Designing an antibody Fv against a bacterial HMA domain

The target is a bacterial HMA domain-containing protein, with this sequence: MNEITLPVTGMTCGGCVNSVHKVLTALPGVQSAEVTLTPGQARVVYDAARVDRPAMVQAVVDAGFGVSD

The starting binder is an antibody Fv: VH: EVQLVESGGGLVQPGGSLRLSCAASGFTSSSLNIHWVRQAPGKGLEWVAAIFTAIDETYYADSVKGRFTISADTSKNTAYLQMNSLRAEDTAVYYCSREQGPTVEEVWGQGTLVTVSS VL: DIQMTQSPSSLSASVGDRVTITCRASQDIDEYLAWYQQKPGKAPKLLIYSTDTLQSGVPSRFSGSRSGTDFTLTISSLQPEDFATYYCQQRYNDPQTFGQGTKVEIK

A model of the two together, with the target as the first chain:
């Protein structure tokens, strides 16, 4: 299992954090996600054979948020 | 530029129903994260409901649970507030609001007035 | 539900004054606190989110701070355009809740 920290932008509420958490954990290959408002980020544990960073970024963007570099 | 326009307000008798619309334009996300907030005449702000379409989740204030339903049609970039069993205390200006994209730029509509009176 | 107790309910001040408005949350809300400005007949305008982060385009005379469950909005030098009603909002849990508002009147 690999681990990545995605810097997430646009989260300002508990519902925002929950939305990012659920879209990430719904991806096949994601084992867990720890999403926080401060700092605005998602710490994701995942199977690199099944999911990659572009897929995680797309899920966050499709939920209405952003990922910075 | 993101804009929100509320519509559907009006005068309705107690026990009646109304459907409010919140039409969004100028954004690129495939999801809608919309909140409804109301303000009774001369009173403060009250949060009413929210929808996060990416996860199909809706949330309600206790004062409206069981009577109001928030929904969305993402193909039309529009959220709705179906208000049933209306009461005099539901009289308010209803605003919708939305956060934009990867920034935290919050957008509000102009409001639509709902009057519940005999 | 999380109650937000805002004080004072109104205040009068002169241009150039330092103004502070407080909100107390009935339980821990972490940093999930926003401040809004509302002028008559207009929608609320977000000033500050996440306790102390200014929304784009908001003048730097506005600032936010936190001590435990006590949150403060400060206007360092009141301007004529700051005549308005101010609200805090917790965004930690649903239902989200607002304070009752503080009307700021310019003498």
């Amino acid at each position: 299992m690999n681990e990545i920290t995605l810097p997430v932008t646009g989260m300002t509420c508990g519902g925002c954090v929950n939305s990012v958490h659920k879209v990430l954990t719904a991806l096949p290959g994601v084992q867990s996600a720890e999403v926080t408002l401060t700092p605005g980020q998602a710490r994701v544990v995942y199977d690199a054979a099944r999911v990659d960073r572009p897929a995680m970024v797309q899920a966050v963007v499709d939920a209405g948020f952003g990922v910075s570099d | 530029e993101v804009q929100l326009v509320e519509s559907g307000g009006g005068l309705v008798q107690p026990g009646g129903s109304l459907r409010l619309s919140c039409a969004a334009s100028g954004f690129t996300s495939s999801s809608l994260n919309i909140h409804w907030v109301r303000q009774a005449p001369g009173k403060g702000l009250e949060w009413v409901a929210a929808i996060f379409t990416a996860i199909d989740e809706t949330y309600y204030a206790d004062s409206v649970k069981g009577r109001f339903t928030i929904s969305a049609d993402t193909s039309k970039n529009t959220a709705y507030l179906q208000m049933n069993s209306l009461r005099a205390e539901d009289t308010a200006v209803y605003y919708c609001s939305r956060e934009q994209g990867p920034t935290v730029e919050e957008v509000w509509g102009q409001g639509t007035l709902v009057t519940v009176s005999s | 539900d999380i109650q937000m107790t805002q004080s004072p309910s109104s205040l009068s001040a002169s241009v150039g004054d330092r103004v502070t408005i407080t909100c107390r949350a009935s339980q821990d809300i972490d940093e999930y606190l926003a401040w809004y400005q509302q002028k008559p007949g207009k929608a609320p305008k977000l000033l500050i989110y996440s306790t102390d982060t200014l929304q784009s385009g908001v003048p730097s005379r506005f600032s936010g701070s936190r001590s435990g469950t006590d949150f403060t909005l400060t206007i360092s030098s009141l301007q004529p355009e700051d005549f308005a009603t101010y609200y805090c909002q917790q965004r930690y849990n649903d239902p989200q809740t607002f304070g009752q508002g503080t009307k700021v009147e310019i003498k």

The site centres on a target loop carrying T9, G10, T12 and C13, and on the helix that follows from G14. Beside them lie a loop with L37 and T38, and a stretch where another helix ends at D62 and A63 and runs into G64 and F65. Many of these residues are small, so backbone makes up a good part of what the binder meets.

In the starting model, CDR-H1 hydrogen-bonds to the target backbone around A63, CDR-H2 lies along the helix from G15 to K22, and CDR-H3 meets the T9 to T12 stretch. The light chain covers T12 to G14 as well as L37 and T38. Binder residues always carry a VH or VL label here, and unlabelled residues belong to the target. Numbering is sequential along each chain.

Every structure and every effect on binding described below comes from computation, with no experiment behind it. Each trial is made on the working design, meaning the best one so far, and is compared with it.

Trial 1. With VH I55->F and VH G101->Y in place, the binder is predicted to underperform the working design. VH I55 rests against S19 and K22 on the target helix, whereas the phenylalanine reaches along it to K22, V23 and A26. VH G101 only grazes G64 and F65, and the tyrosine lies against G10, F65 and G66. Elsewhere, VH S31 loses its hydrogen bonds to the A63 and G64 backbone, and VL E31 loses its bond to T38. The rings may win their extra surface by nudging the rest of the interface out of position. Neither replacement is kept.

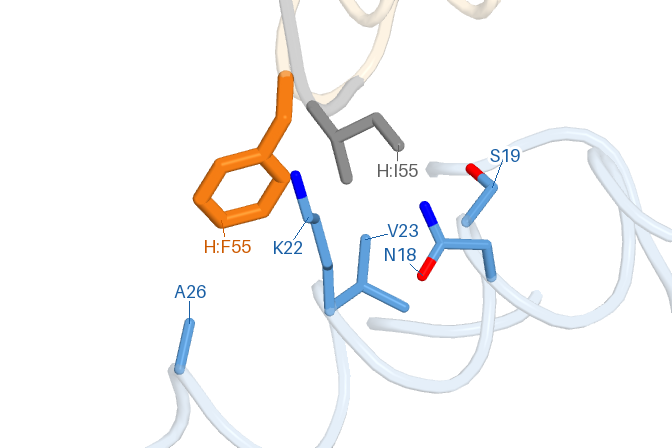
VH I55->F beside target N18, S19, K22, V23 and A26, with the old side chain in gray, the new one in orange and the target residues in blue. These views use one predicted model apiece and draw its polar contacts as dashes; some don't hold up in repeat predictions, and the text doesn't count them.

Trial 2. The variant carrying VH S31->N and VL E31->K shows a large predicted affinity loss. Beforehand, VH S31 hydrogen-bonds to the backbone of D62, A63 and G64, and VL E31 bonds to T38. The variant cannot be placed reliably on the target, so its new contacts are unknown. Asparagine may be too large so close to the backbone, or the charge reversal may be unwelcome, but the pair cannot be separated. Both are dropped.

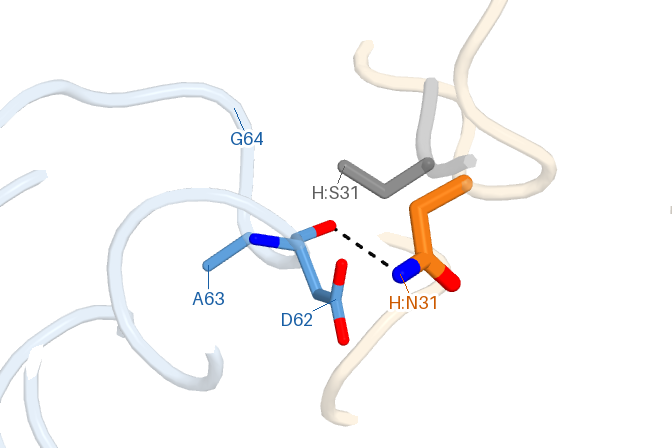
VH S31->N with target D62, A63 and G64.

Trial 3. Compared with the working design, VH S30->V with VL Y32->S produces roughly equivalent predicted binding. The valine trades a hydrogen bond to the D62 backbone for simple contact with that residue. VL Y32 covers C13, G14 and L37, while the serine only brushes L37. Giving up that ring costs surprisingly little, unless the valine is compensating. The working design stays as it is.

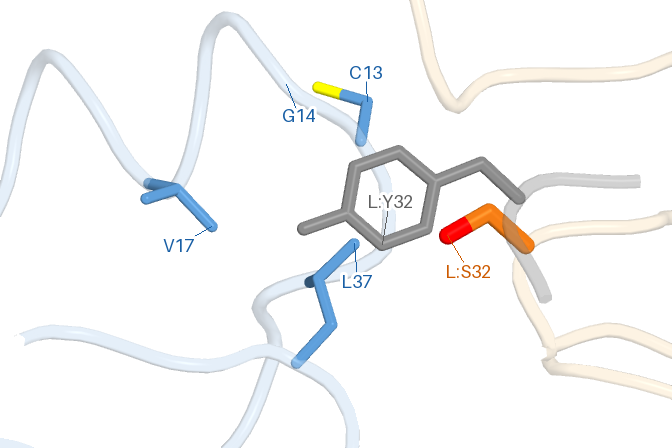
VL Y32->S near target C13, G14, V17 and L37.

Trial 4. The pair VH S30->Y and VH T103->L is predicted to be unfavorable for binding. The tyrosine loses the serine's bond to the D62 backbone and hardly engages that residue, while VH position 103 makes no lasting target contact in either form. The bonds from VH S31 to G64 and from VH Y59 to N18 also disappear. The added bulk seems to bring nothing in return, and it is discarded.

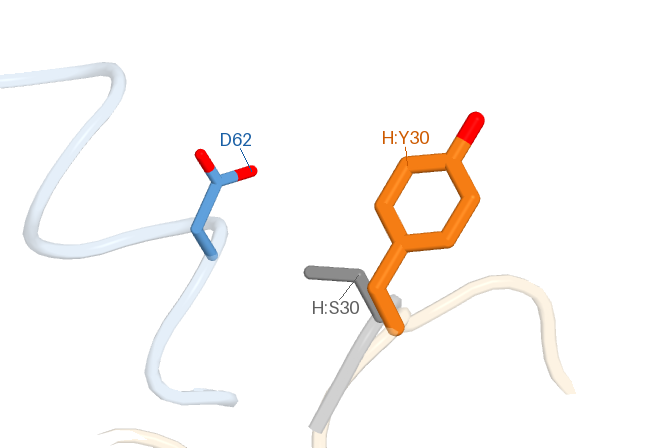
VH S30->Y next to target D62.

Trial 5. With VH F52->I and VL Y92->G in place, the binder is expected to fall far short of the working design. VH F52 lies on G15 and C16, where the target glycine leaves room for a flat ring to approach the helix. The branched isoleucine leaves that patch and just grazes S19. VL position 92 skims G14 before and after. Losing the VH ring is a plausible cause, although a new glycine could also loosen CDR-L3. Neither change goes forward.

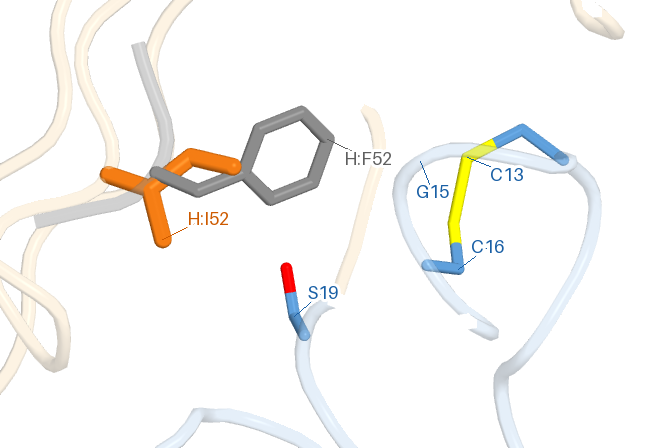
VH F52->I with target C13, G15, C16 and S19.

Trial 6. The variant with VH E99->F and VL R91->L comes out near parity in predicted affinity. Both original side chains hydrogen-bond to T12, and both bonds vanish. The phenylalanine makes only glancing contact with T12, while the leucine preserves the contact with C13 and the backbone-to-backbone bond with G14. Burying charged groups has a cost, so removing this acid and base together may offset the lost bonds. The working design is unchanged.

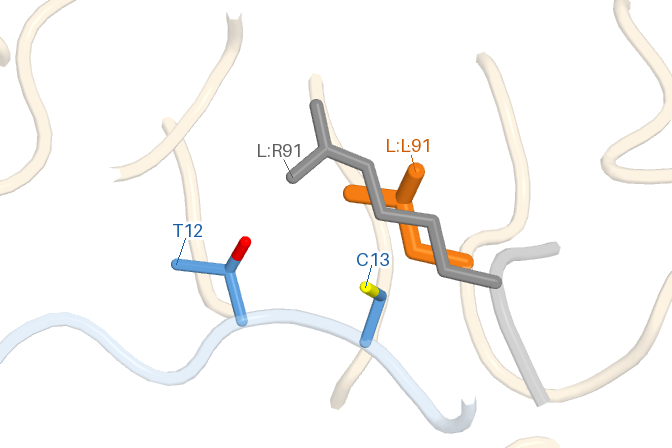
VL R91->L beside target T12 and C13.

Trial 7. Against the working design, VH F52->N with VH P102->A produces looser predicted binding. The asparagine hydrogen-bonds to S19 but no longer covers G15 and C16. VH position 102 switches its backbone bond from T9 to G64 and now touches F65, while VH S31 loses its hold on A63 and G64. The new polar contacts apparently do not repay the loss of the ring, the proline's stiffness, or both. The pair is set aside.

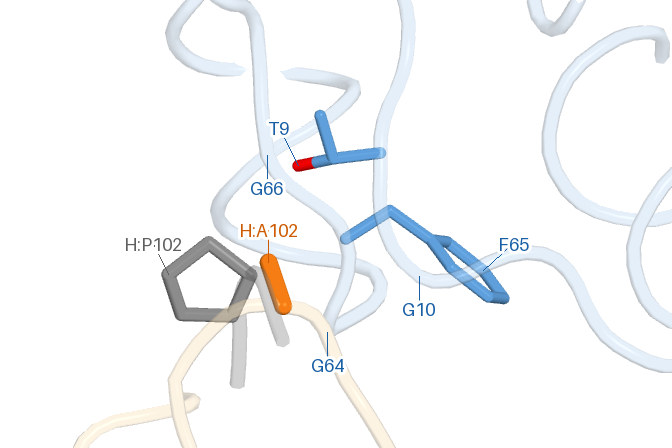
VH P102->A among target T9, G10, G64, F65 and G66.

Trial 8. Combining VH G101->S with VL Y32->K is computed to be strongly unfavorable for binding. The original glycine sits lightly by G64 and F65, and the tyrosine covers C13, G14 and L37. No trustworthy model of the new complex emerges. A lysine charge could be a poor match for that largely nonpolar patch, or CDR-H3 may need its glycine, but these are guesses. Both original residues stay.

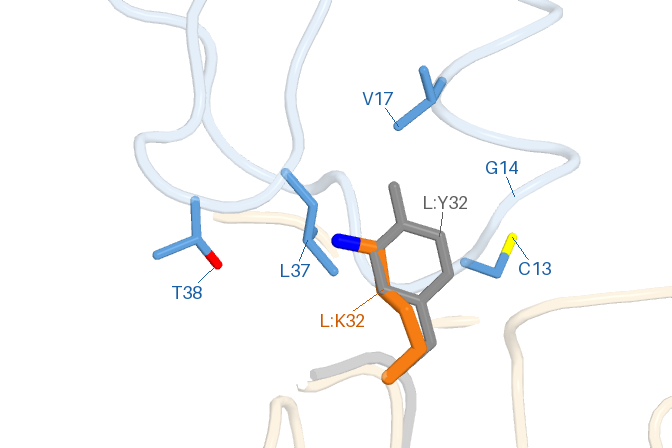
VL Y32->K, laid onto the earlier design's pose, with target C13, G14, V17, L37 and T38.

Trial 9. With VH I55->M and VL Y49->D in place, the binder is predicted to trail the working design by a wide margin. The methionine contacts K22 and V23 in place of S19 and K22, echoing the shift seen with phenylalanine. VL position 49, a framework site, still touches T12, but now with a short, charged side chain that may be costly to bury. VH S31 also loses its bonds to A63 and G64, and VL Y32 comes off G14. Either replacement could be responsible, and neither is kept.

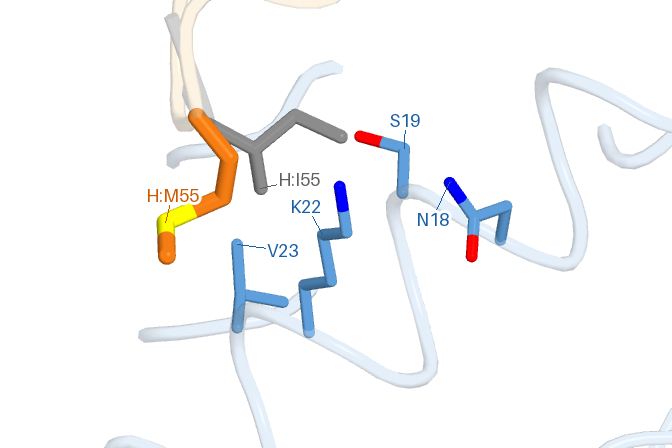
VH I55->M alongside target N18, S19, K22 and V23.

Trial 10. The variant with VH E99->V and VL E31->D shows a predicted affinity gain. VH E99 bonds to T12 and presses against C16, whereas the valine sits lightly among T12, C13, C16 and F65. The shorter VL aspartate gives up the bond to T38. Both positions thus touch the target less, but VH G101 gains a backbone bond with G64 and VL R91 settles against T12. One reading is that a small, uncharged residue at VH 99 lets its neighbours fit more closely, though its effect is not isolated. Both replacements enter the working design.

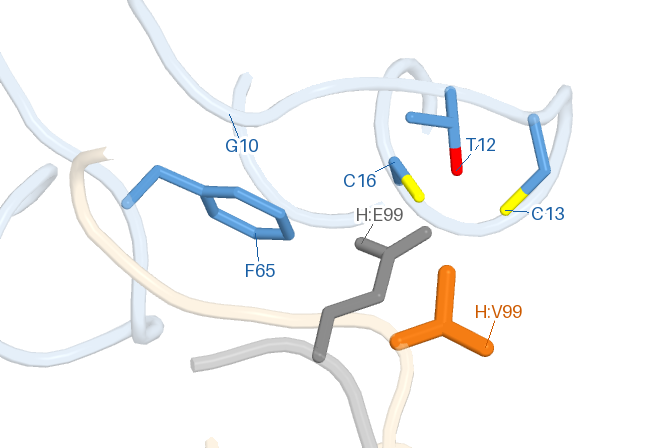
VH E99->V with target G10, T12, C13, C16 and F65.

Trial 11. Compared with the updated working design, VH F52->Q with VH A54->L produces much looser predicted binding. Like asparagine earlier, the glutamine bonds to S19 and abandons G15 and C16. The leucine keeps the alanine's contact with A63 and adds V23, but VH S31 loses its contacts with A63 and G64. The missing ring is again a suspect, perhaps along with crowding near A63. Both changes are dropped.

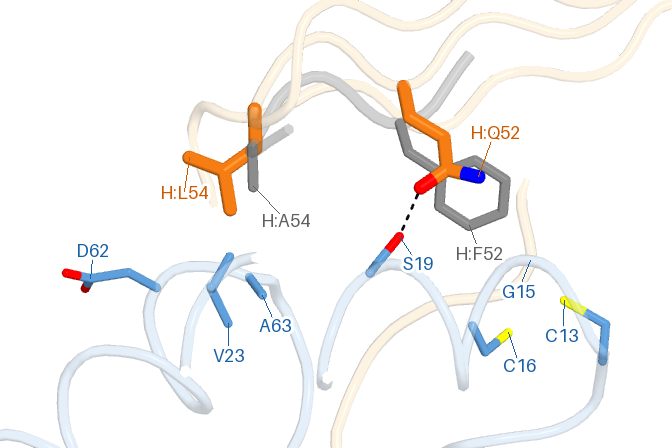
VH A54->L and VH F52->Q with target C13, G15, C16, S19, V23, D62 and A63.

Trial 12. The pair VL Y49->Q and VL R91->Q is modelled as unfavorable for binding. VL Q49 still touches T12. VL Q91 retains C13 and the backbone bond with G14, but loses the arginine's hydrogen bond and packing at T12, and VL Y32 slips off G14. Flexible polar amides may cover this loop less well than the residues they replace. The working design keeps its tyrosine and arginine.

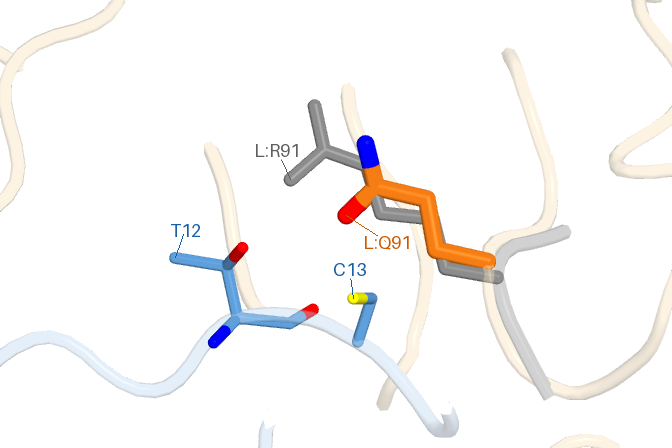
VL R91->Q next to target T12 and C13.

Trial 13. With VH E57->D and VL S50->T in place, the binder is predicted to roughly match the working design. The aspartate preserves the hydrogen bond to N18 and the salt bridge with K22, and the threonine rests on L37 as the serine does. VL D31 picks up a bond to T38, with no clear benefit overall. Similar chemistry seems to do a similar job, and the replacements are not adopted.

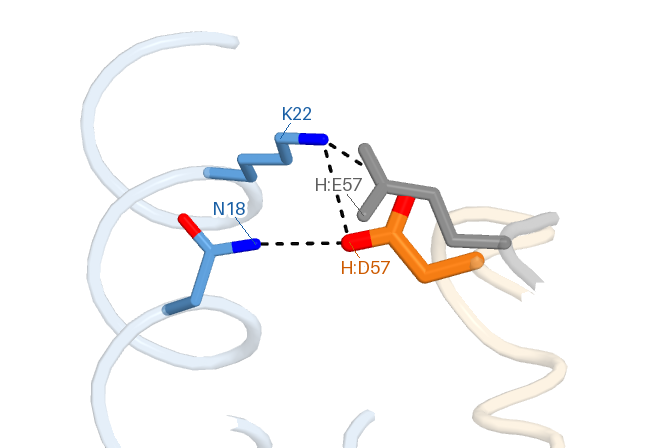
VH E57->D with target N18 and K22.

Trial 14. The variant with VH P102->I and VL Y32->F shows a predicted affinity loss. The phenylalanine covers C13, G14, V17 and L37, just as the tyrosine does in the working design. The isoleucine, however, loses the backbone bond to T9, while VH V104 comes away from T12 and VH S31 loses its bond to G64. This points toward proline's role in shaping CDR-H3, without excluding a role for the tyrosine hydroxyl. Neither change is retained.

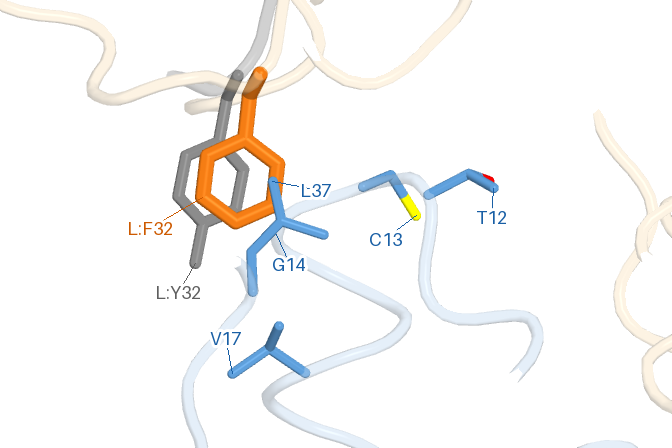
VL Y32->F near target T12, C13, G14, V17 and L37.

Trial 15. Relative to the working design, VH S31->A with VH V104->S produces tighter predicted binding. The alanine stays against A63 but gives up the serine's bonds to the target backbone, so those are evidently dispensable here. VH S104 swaps packing on G10 and T12 for a hydrogen bond to the G10 backbone. VH V99 now nestles against G10 and T12, and VH S29 bonds to the V61 backbone, although the bonds from VH Y59 to N18 and VH G101 to G64 go. Smaller side chains may allow the loops to seat better. Both replacements are carried forward.

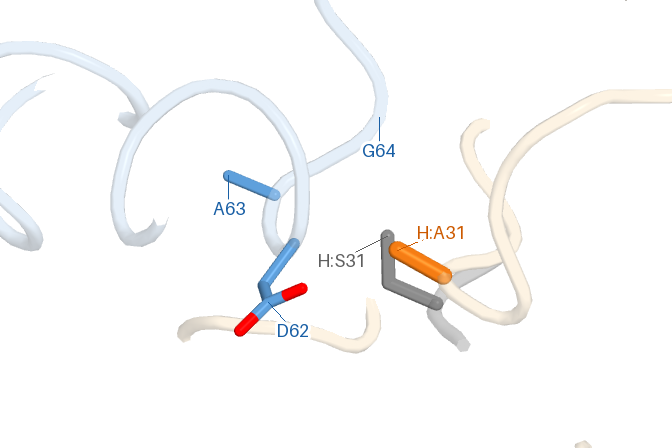
VH S31->A beside target D62, A63 and G64.

Trial 16. Combining VH F52->Y with VL D30->G is predicted to be favorable for binding. The phenylalanine by now touches C13, G15 and C16, and the tyrosine keeps only G15. VL position 30 has no persistent target contact either way, and VL R91 loses its packing against T12. The contacts do not explain the gain, though this replacement at VH 52 does preserve an aromatic ring. Both changes join the working design.

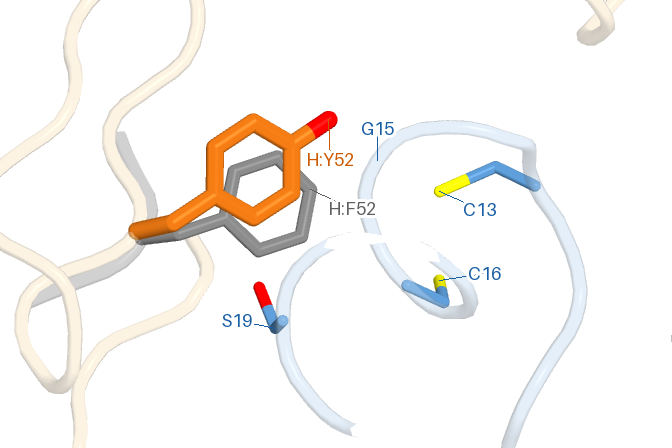
VH F52->Y with target C13, G15, C16 and S19.

The best design overall carries VH S31->A, VH F52->Y, VH E99->V, VH V104->S, VL D30->G and VL E31->D, and it is predicted to bind far better than the start.

Its sequence is: VH: EVQLVESGGGLVQPGGSLRLSCAASGFTSSALNIHWVRQAPGKGLEWVAAIYTAIDETYYADSVKGRFTISADTSKNTAYLQMNSLRAEDTAVYYCSRVQGPTSEEVWGQGTLVTVSS VL: DIQMTQSPSSLSASVGDRVTITCRASQDIGDYLAWYQQKPGKAPKLLIYSTDTLQSGVPSRFSGSRSGTDFTLTISSLQPEDFATYYCQQRYNDPQTFGQGTKVEIK

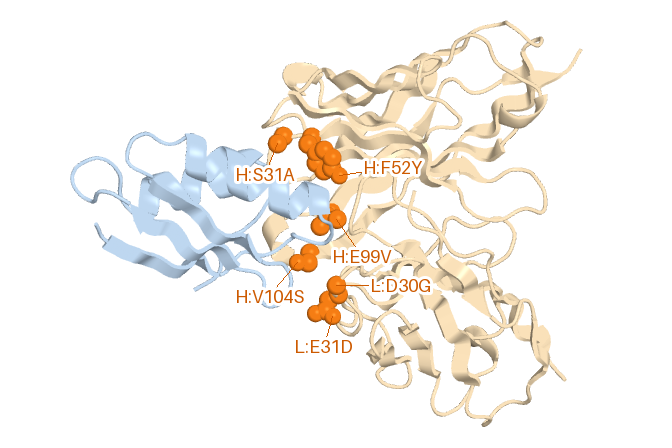
The whole final complex, with the target in pale blue, the binder in pale orange and the side chains that differ from the start as orange spheres.

Since the replacements all come in pairs, what this target wants at any single position is an inference. Along the target helix, the predictions favor an aromatic ring at VH 52 over G15, isoleucine at VH 55 against S19 and K22, and an acid of either length at VH 57 for N18 and K22. Near A63 they favor small residues, with alanine at VH 31 and VH 54, while VH S29 and VH N33 bond to the target backbone.

Against the T9 to C13 loop, the models prefer a compact CDR-H3: valine at VH 99, glycine and proline at VH 101 and VH 102 for backbone bonds, and serine at VH 104. VL Y49 and VL R91 cover T12, though leucine at VL 91 is tolerated alongside phenylalanine at VH 99. VL Y32 spans C13, G14, V17 and L37, but its ring may not be essential.

The predictions argue against nonaromatic residues at VH 52, short or flexible polar substitutes for VL Y49, replacing VH G101 or VH P102, and lysine at VL 31 or VL 32. They also discourage adding bulk merely to touch more surface. On this glycine-rich site, they favor a few well-placed rings surrounded by side chains small enough to let the backbones meet.